Side-chain requirements of a nanobody modelled against a ribonuclease P protein

The nanobody covers a surface of the ribonuclease P protein component from Hyphomicrobiales that consists mostly of loops, including the lysine-rich amino terminus, with adjoining pieces of strand and helix. Acidic and basic side chains lie there alongside nonpolar proline, alanine and methionine. All structures are computed, and the effect of each swap is inferred from a prediction of the interface rather than measured.

Target sequence: MKSKKQILRLRKRAEFLTVRNGEKRRGPLFLMEVRERTEEESNAAKTGDNPRVGFTVTKKNGNAVIRNRIRRRLKEAIRCHAGRDMAPSTDYVIVAREQALNAPFSQLTEELSRRITAKGERRSGRKRRTERPEPGPVNGK

Starting binder sequence: QLQLVESGGGLVQAGGSMRLSCAASRNIDNAIMGWHRQAPGKQRELVAKIWRDWIRYADSVKGRFTISRDNTKNTVYLQMNSLKVEDTAVYYCAALDWDYDEVYWGQGTQVTVSS

The two are predicted to dock like this:
């Protein structure tokens, strides 16, 4: 239908670590880390106002084949669906939980969109803390 | 094509307020809308930009200017308070439509702040 906005990729370990210190948005299939870039950071990375996305899939989620499948599912959900809602000049890191492998694709896209747009999900009520897995090797390739 | 029509400029005393409006000819929900200004002999500079709830201001106007939008009217506003003589410029509405990777500009409206 219409072209999607350009969603760039986080690639450097330092960038992932910086986003890890940002806002946390917890969901059943992943933890989402969100951080807006400064103008200086955007200029240095030559991103313009484009959002960026990174994926963290830890060793607990399986071997390399399984981890790559999770990354492909997340990439496709962002590219085709949830990415349209990503804010300008903002970095998103999606830290997969094991449930991301087999969840219905429609659930994956809906949960991603909900967390991308969430104003009330972060710290708005008393909810049980979901476990946050340790990030694995940072490699969104 | 996207057309942008600005209104609300004019002459105002320092310390006063003014509101600019920019009406778009079609839906702007996924466009980054912005206000830029150009004083005589200077380069055009960003004043403010907005996409949904994401808002950014130039340092020189923070706390004094407020950008907002009314999606039902496809209109973006710039509320300018505590105006200073250095705010004197032609103000342009701009839209970056990510679907077409194009920047659209309005005709500009003059804002003159007298001391």
């Amino acid at each position: 239908m219409k072209s999607k906005k350009q969603i760039l990729r986080l690639r450097k370990r330092a960038e992932f670590l910086t986003v890890r210190n940002g806002e946390k948005r917890r969901g059943p299939l992943f933890l989402m880390e969100v951080r807006e870039r400064t103008e200086e950071e955007s200029n240095a990375a030559k991103t313009g106002d484009n959002p960026r996305v990174g994926f963290t899939v830890t060793k607990k989620n399986g071997n390399a084949v399984i981890r790559n499948r999770i990354r492909r599912r997340l990439k496709e959900a962002i590219r085709c669906h949830a990415g349209r809602d990503m804010a300008p000049s903002t970095d998103y890191v999606i830290v997969a939980r094991e449930q991301a492998l087999n969840a219905p694709f429609s659930q994956l896209t809906e949960e991603l969109s909900r967390r991308i747009t969430a104003k009330g999900e972060r710290r708005s009520g008393r909810k049980r803390r979901t476990e946050r897995p340790e990030p694995g090797p940072v490699n969104g390739k | 094509q996207l057309q942008l029509v600005e209104s609300g400029g004019g002459l105002v005393q320092a310390g006063g307020s003014m509101r600019l409006s920019c009406a778009a000819s079609r839906n702007i929900d996924n466009a980054i809308m912005g206000w830029h200004r150009q004083a005589p002999g200077k380069q055009r500079e960003l004043v403010a930009k907005i996409w949904r709830d994401w808002i950014r201001y130039a340092d020189s106007v923070k706390g004094r200017f407020t950008i907002s939008r009314d999606n039902t009217k496809n209109t973006v506003y710039l509320q300018m308070n505590s105006l200073k003589v250095e705010d004197t410029a032609v103000y342009y509405c701009a839209a970056l439509d990510w679907d077409y990777d194009e920047v659209y500009w309005g005709q500009g409206t003059q804002v003159t702040v007298s001391s």

Residues are numbered sequentially along each chain, without an antibody numbering scheme. The starting binder, which is the first lead, meets the target through Ile32 in CDR1, Trp98 in CDR3, and Lys49, Trp51, Arg52, Asp53, Trp54 and Arg56 in CDR2.

1. Carrying Asp53Gln and Trp54Gln, the nanobody is predicted to bind far more weakly than the starting design. In the original CDR2, Asp53 forms a salt bridge with target Lys119, while Trp54 rests against target Pro88 and hydrogen-bonds to its backbone and to target Glu36. Glutamine offers neither the charge nor the aromatic face. The mutant cannot be placed reliably, and either loss could be responsible.

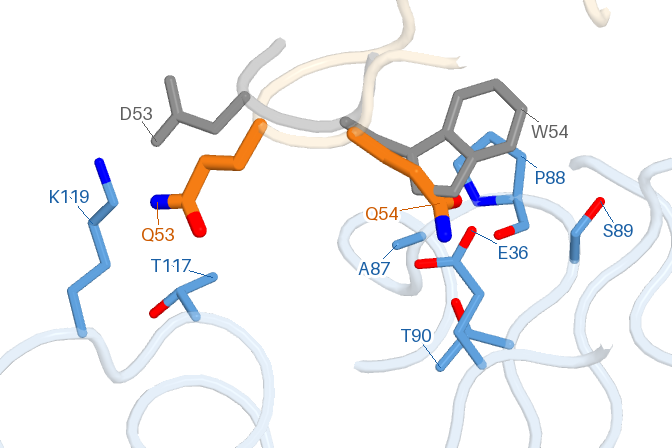
Trp54Gln and Asp53Gln are overlaid on the earlier pose near target Glu36, Pro88 and Lys119, with old side chains gray, new ones orange and target residues blue. In every panel, a dashed line is a polar contact in that particular model; only those that persist from model to model count as bonds in the text.

2. Once Asn30Tyr, Ile32Val, Lys49His and Trp51Val are introduced, binding is expected to decrease sharply. Binder Asn30 only grazes the target, but Ile32 lies against target Asp49 and Pro88, binder Lys49 pairs with that aspartate, and Trp51 covers target Asp85 through Pro88. Smaller hydrophobic groups and a mostly neutral histidine plausibly remove both packing and charge pairing, and no dependable pose emerges.

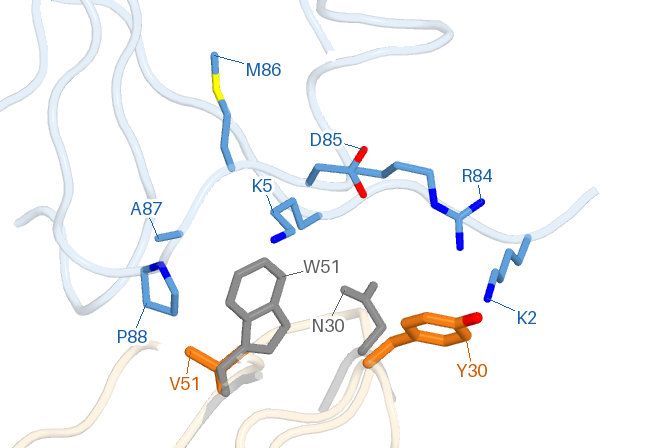
Trp51Val and Asn30Tyr are overlaid on the earlier pose beside target Lys5 and Arg84 through Pro88.

3. With Lys49His and Trp98Glu in place, predicted binding falls steeply. Binder Lys49 again gives up the charge that complements target Asp49, and CDR3 loses the indole lying against target Lys5, Pro51 and Pro88. A carboxylate seems ill suited to proline rings, although the mutant's position is uncertain and the two effects cannot be separated.

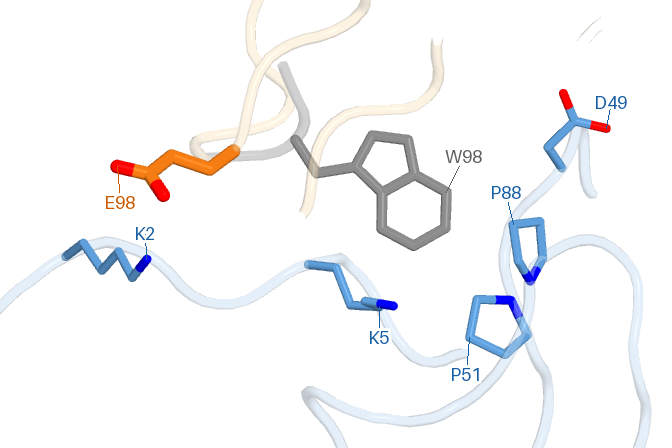
Trp98Glu is overlaid on the earlier pose among target Lys5, Pro51 and Pro88.

4. Carrying Trp51Phe and Asp99Ser, the nanobody is predicted to bind about as well as the current lead. Phenylalanine keeps the CDR2 contact with target Ala87 and Pro88 but not with Asp85 and Met86, and binder Trp98 slips away from target Pro88. The serine loses only a faint contact with target Ser3. A smaller aromatic ring thus appears adequate at position 51 in this combination, but the starting design remains the lead.

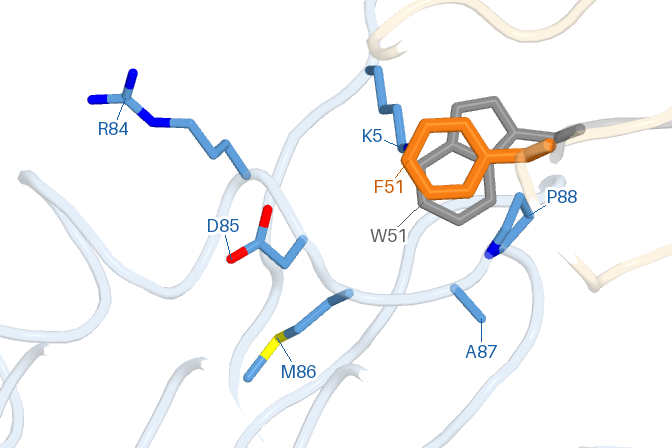
Trp51Phe is shown beside target Asp85, Met86, Ala87 and Pro88.

5. Once the Asp101Gly mutant is considered, binding is expected to increase. Asp101 in CDR3 has no stable partner, and glycine merely brushes target Lys4. The clearer gains lie elsewhere: binder Asn30 settles against target Arg84, and binder Asp99 forms a salt bridge with the same arginine. Glycine may give the loop the backbone freedom to bring its neighbours into position. This mutant becomes the current lead.

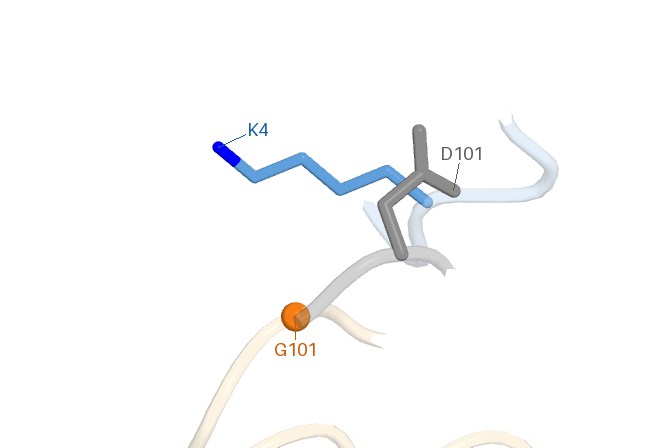
Asp101Gly is shown next to target Lys4.

6. With Asn30Ile, Arg52Glu, Gly101Asp and Val103Glu in place, modelled binding drops greatly. Arg52 in CDR2 pairs with target Asp85, so glutamate would bring like charges together. The other swaps replace the asparagine against target Arg84, undo the favourable glycine and add an acid near target Ser3. Repulsion is a reasonable suspect, but without a trustworthy pose it remains one of several.

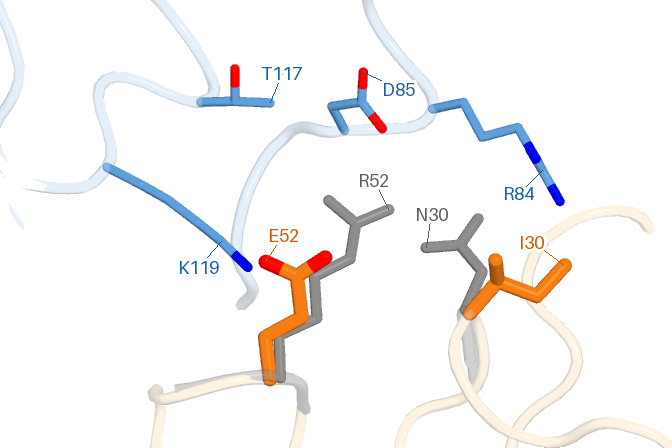
Arg52Glu and Asn30Ile are overlaid on the earlier pose near target Arg84 and Asp85.

7. Carrying Asp53Tyr and Trp98Val, the nanobody is predicted to be a much weaker binder than the current lead. Binder Asp53 now only skims target Lys119, whereas Trp98 leans on target Lys5 and Pro51. Valine is hydrophobic but probably too short to fill the indole's space, and the bulky tyrosine may carry its own cost. The resulting arrangement is uncertain.

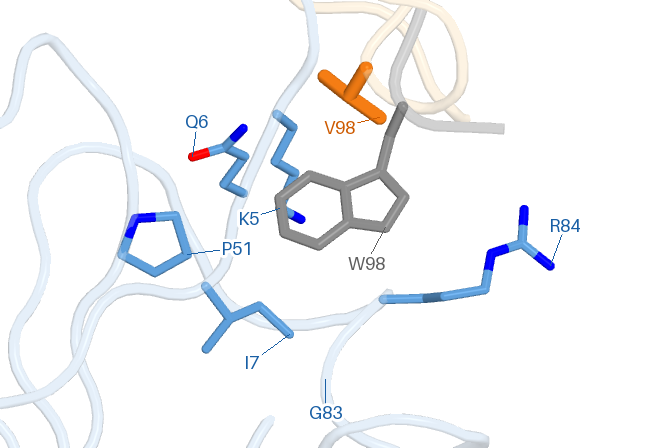
Trp98Val is shown with target Lys5, Pro51 and Arg84.

8. Once Trp54Asp is introduced, binding is expected to decrease severely. This single CDR2 swap removes the ring against target Pro88 and the hydrogen-bond donor serving that residue's backbone and target Glu36. Aspartate can replace neither and would probably repel the glutamate. No convincing complex is found, and here the loss can be assigned to one position.

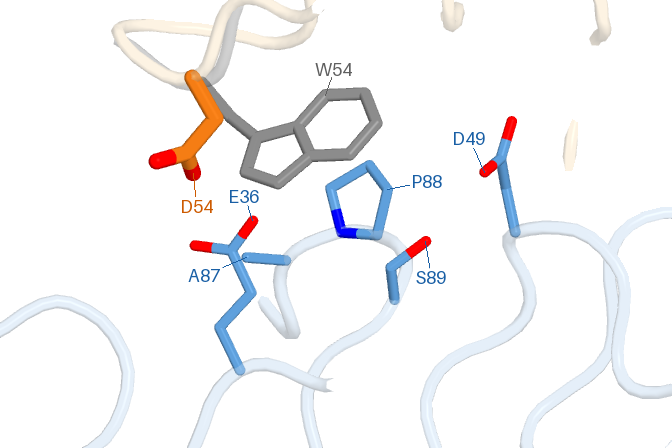
Trp54Asp is overlaid on the earlier pose near target Glu36, Ala87 and Pro88.

9. With Trp51Ser in place, predicted binding falls far below that of the current lead. The small polar serine cannot cover target Asp85 through Pro88 as the indole does, and the binder's placement becomes unreliable. Set beside the tolerated phenylalanine, this suggests that position 51 needs a broad nonpolar face, though not necessarily that of tryptophan.

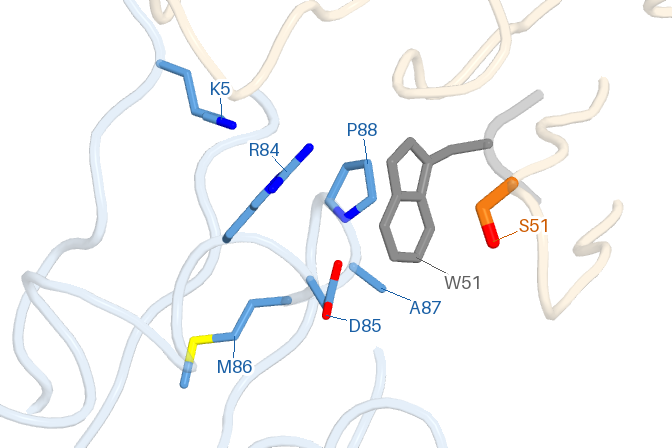
Trp51Ser is shown beside target Arg84 through Pro88.

10. Carrying Arg56Lys and Val103Ile, the nanobody is predicted to bind more strongly than the current lead. Lysine gives up the CDR2 salt bridge with target Glu36 for glancing contacts with target Glu39 and Glu131, and isoleucine loses a slight touch on target Ser3. These local changes do not explain the gain. Elsewhere, however, binder Trp54 meets target Ala87, and binder Trp98 gains a main-chain hydrogen bond with the backbone of target Lys5, suggesting a small resettling of the interface. Both swaps are carried forward.

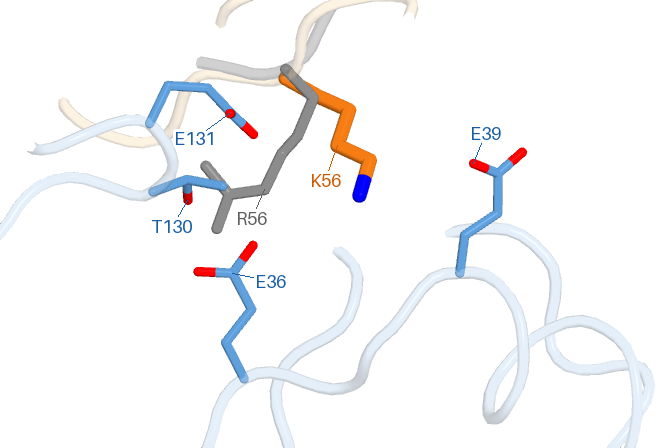
Arg56Lys is shown with target Glu36, Glu39 and Glu131.

11. Once Asp29Gly, Ala31His, Lys56Arg and Ile103Leu are combined, binding is expected to increase. The restored arginine, whose guanidinium can serve several acceptors, regains the salt bridge with target Glu36 and adds a hydrogen bond to the backbone of target Arg37. Leucine lightly touches target Met1, while the CDR1 positions have no lasting contact before or after. Arginine offers the most visible explanation, though its share is not isolated. This mutant becomes the current lead.

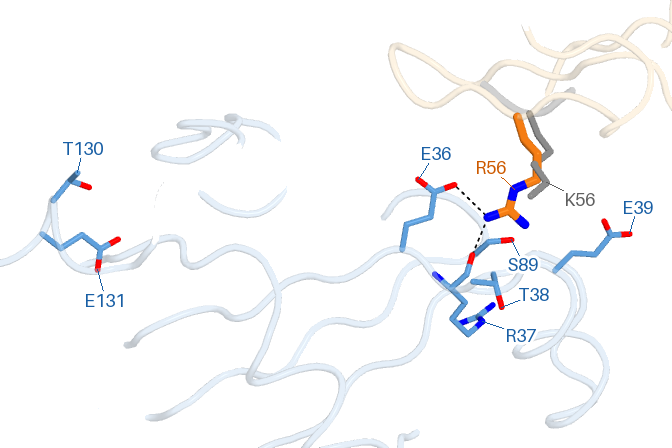
Lys56Arg is shown with target Glu36, Arg37 and Glu39.

12. With Ile32Val, Arg56Ser, Gly101Val and Leu103Arg in place, computed binding falls sharply. Serine lacks the reach and charge that link binder Arg56 to target Glu36 and Arg37. In CDR3, valine may restrict the loop, and arginine adds positive charge near the target's basic amino terminus. Binder Ile32 has only marginal contact with target Pro88 to lose. The pose is too doubtful to distinguish these causes.

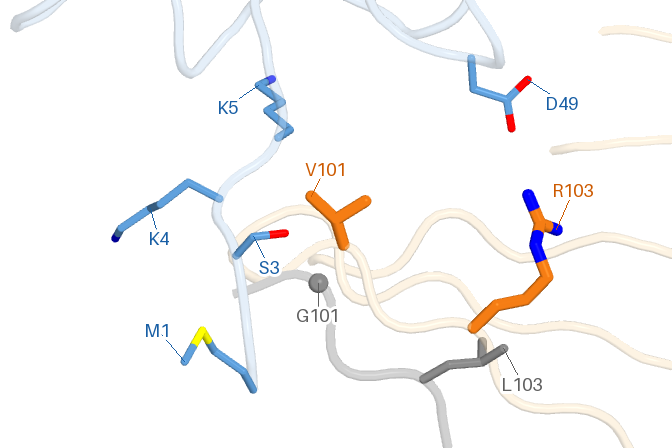
Gly101Val and Leu103Arg are shown near target Met1, Ser3, Lys4 and Lys5.

13. Carrying Gly29Asp, His31Ala, Asp53Gly and Gly101Asp, the nanobody is predicted to bind far more weakly. Binder positions 29, 31 and 53 have no persistent partner in either design. The returning Asp101 presses against target Lys4, while binder Trp98 loses its backbone bond to target Lys5 and its contact with target Pro51. A new contact may therefore displace more useful ones, consistent with the earlier benefit of glycine, although the other swaps may contribute.

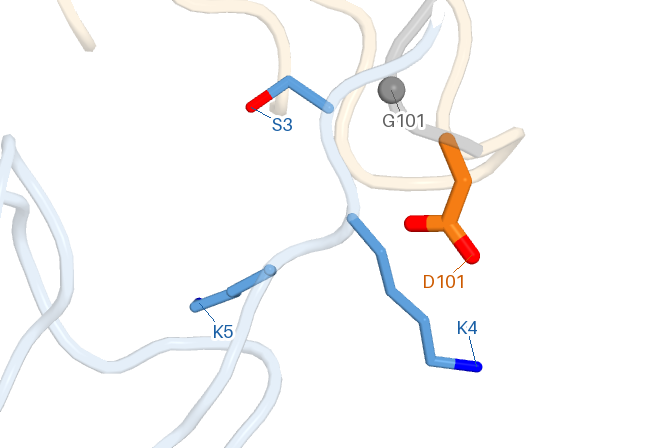
Gly101Asp is shown beside target Ser3, Lys4 and Lys5.

14. Once the Lys49Ala mutant is considered, binding is expected to decrease greatly. Alanine removes the salt bridge from CDR2 to target Asp49, and the separate pairing of binder Asp99 with target Arg84 also disappears. The lysine therefore seems both to supply a complementary charge and to help hold the nanobody in register.

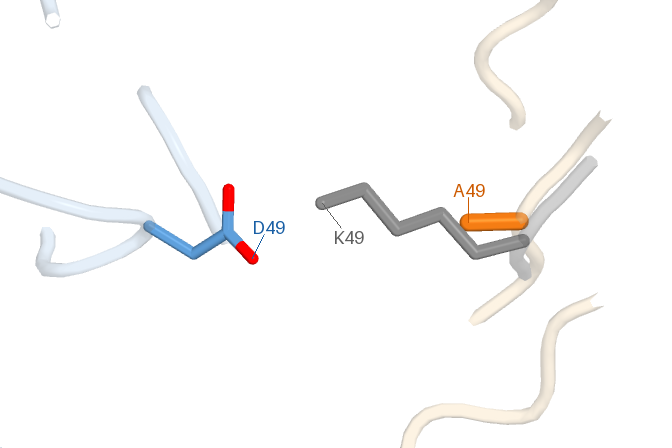
Lys49Ala in the binder is shown with target Asp49.

15. With Asn30Tyr, Trp51Lys, Arg52Tyr and Trp98Ile in place, predicted binding drops steeply. The swaps remove the indoles that cover target Asp85 through Pro88, Lys5 and Pro51, abolish the charge paired with target Asp85, and add bulk near target Arg84. No settled pose results, plausibly because so much packing and electrostatic attraction are lost together.

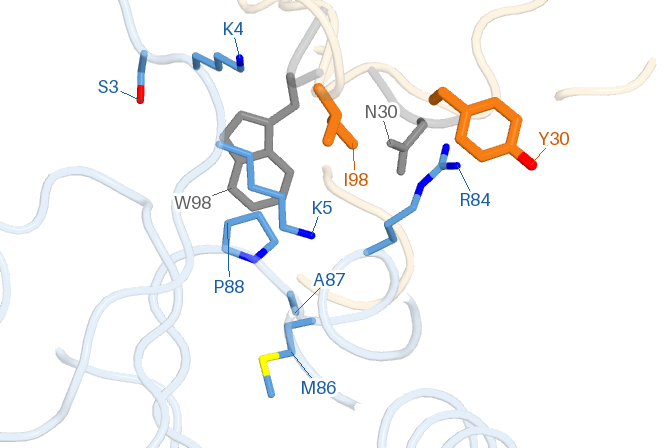
Trp98Ile and Asn30Tyr are overlaid on the earlier pose near target Lys5, Arg84 and Pro88.

16. Carrying Asp53Ser and Tyr100Trp, the nanobody is predicted to be a weaker binder than the current lead. Serine grazes target Lys119, where the aspartate has no steady contact, and either aromatic residue at CDR3 position 100 only brushes target Lys4. The contacts do not account for the decline, though lost long-range attraction between the aspartate and target Lys119 is one possibility.

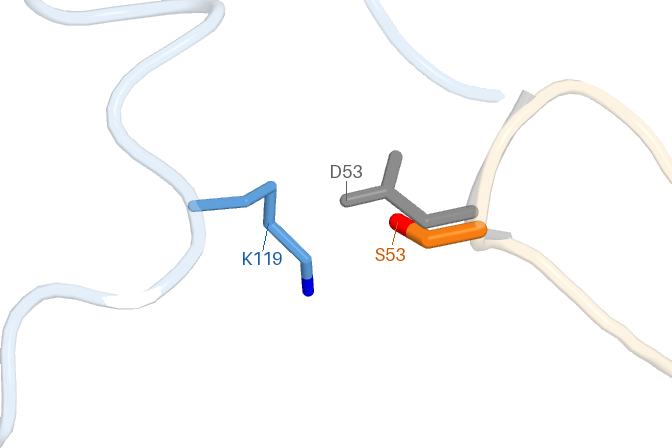
Asp53Ser is shown near target Lys119.

17. Once Trp51Lys, Trp54Tyr, Trp98Tyr and Asp99Tyr are combined, binding is expected to decrease drastically. All the binder tryptophans around target Pro88 are replaced, as is the acid paired with target Arg84, and the complex cannot be modelled with confidence. Tyrosine differs from tryptophan in size and hydrogen-bond geometry, but with lysine at position 51 its adequacy cannot be judged separately.

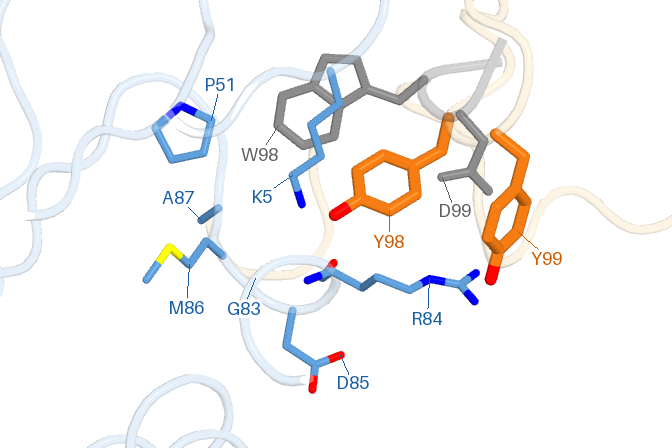
Trp98Tyr and Asp99Tyr are overlaid on the earlier pose near target Lys5, Pro51 and Arg84.

18. With Trp51Lys and Trp98Ile in place, modelled binding falls far short of the current lead. A flexible charged chain replaces the ring over target Asp85 through Pro88, and a compact branched one replaces the ring against target Lys5, Pro51 and Pro88. No reliable pose is obtained even with the salt-bridging residues retained, which suggests that charge pairing alone cannot hold this interface.

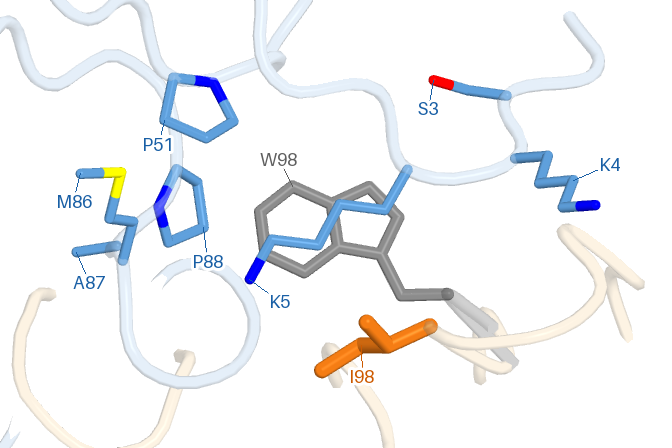
Trp98Ile is overlaid on the earlier pose among target Lys5, Pro51 and Pro88.

The best design overall is mutant 11, which has a confidently modelled interface and is predicted to bind far better than the starting nanobody. Its net swaps are Asp29Gly, Ala31His, Asp101Gly and Val103Leu.

Final binder sequence: QLQLVESGGGLVQAGGSMRLSCAASRNIGNHIMGWHRQAPGKQRELVAKIWRDWIRYADSVKGRFTISRDNTKNTVYLQMNSLKVEDTAVYYCAALDWDYGELYWGQGTQVTVSS

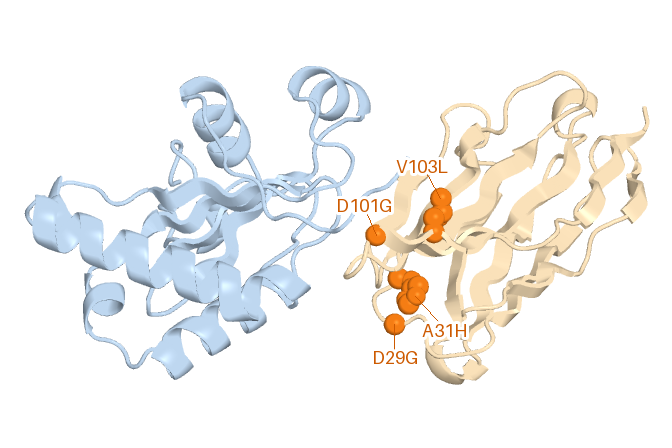
The whole final complex is shown with the target pale blue, the binder pale orange and the side chains that differ from the start as orange spheres.

The predictions favour a binder that surrounds target Pro88 with large aromatic side chains. Binder position 51 needs a broad ring, with phenylalanine apparently tolerated, Trp54 combines packing with hydrogen bonding, and Trp98 lies against target Lys5 and Pro51, although it is never swapped alone. Around this core, the favoured charges complement the target: binder Lys49, Arg52, Arg56 and Asp99 face target Asp49, Asp85, Glu36 and Arg84, respectively. The evidence is most direct for Lys49, while position 56 can also accommodate lysine.

The predictions also favour glycine at binder position 101, where it seems to let CDR3 seat its other residues. None of the net swaps makes a substantial contact itself, so the room for improvement appears to lie beside the main contact residues. The changes to avoid are small or charged replacements for the core aromatics, removal of Lys49 and a return to aspartate at position 101, with combined swaps also cautioning against the loss of positive charge at positions 52 and 56.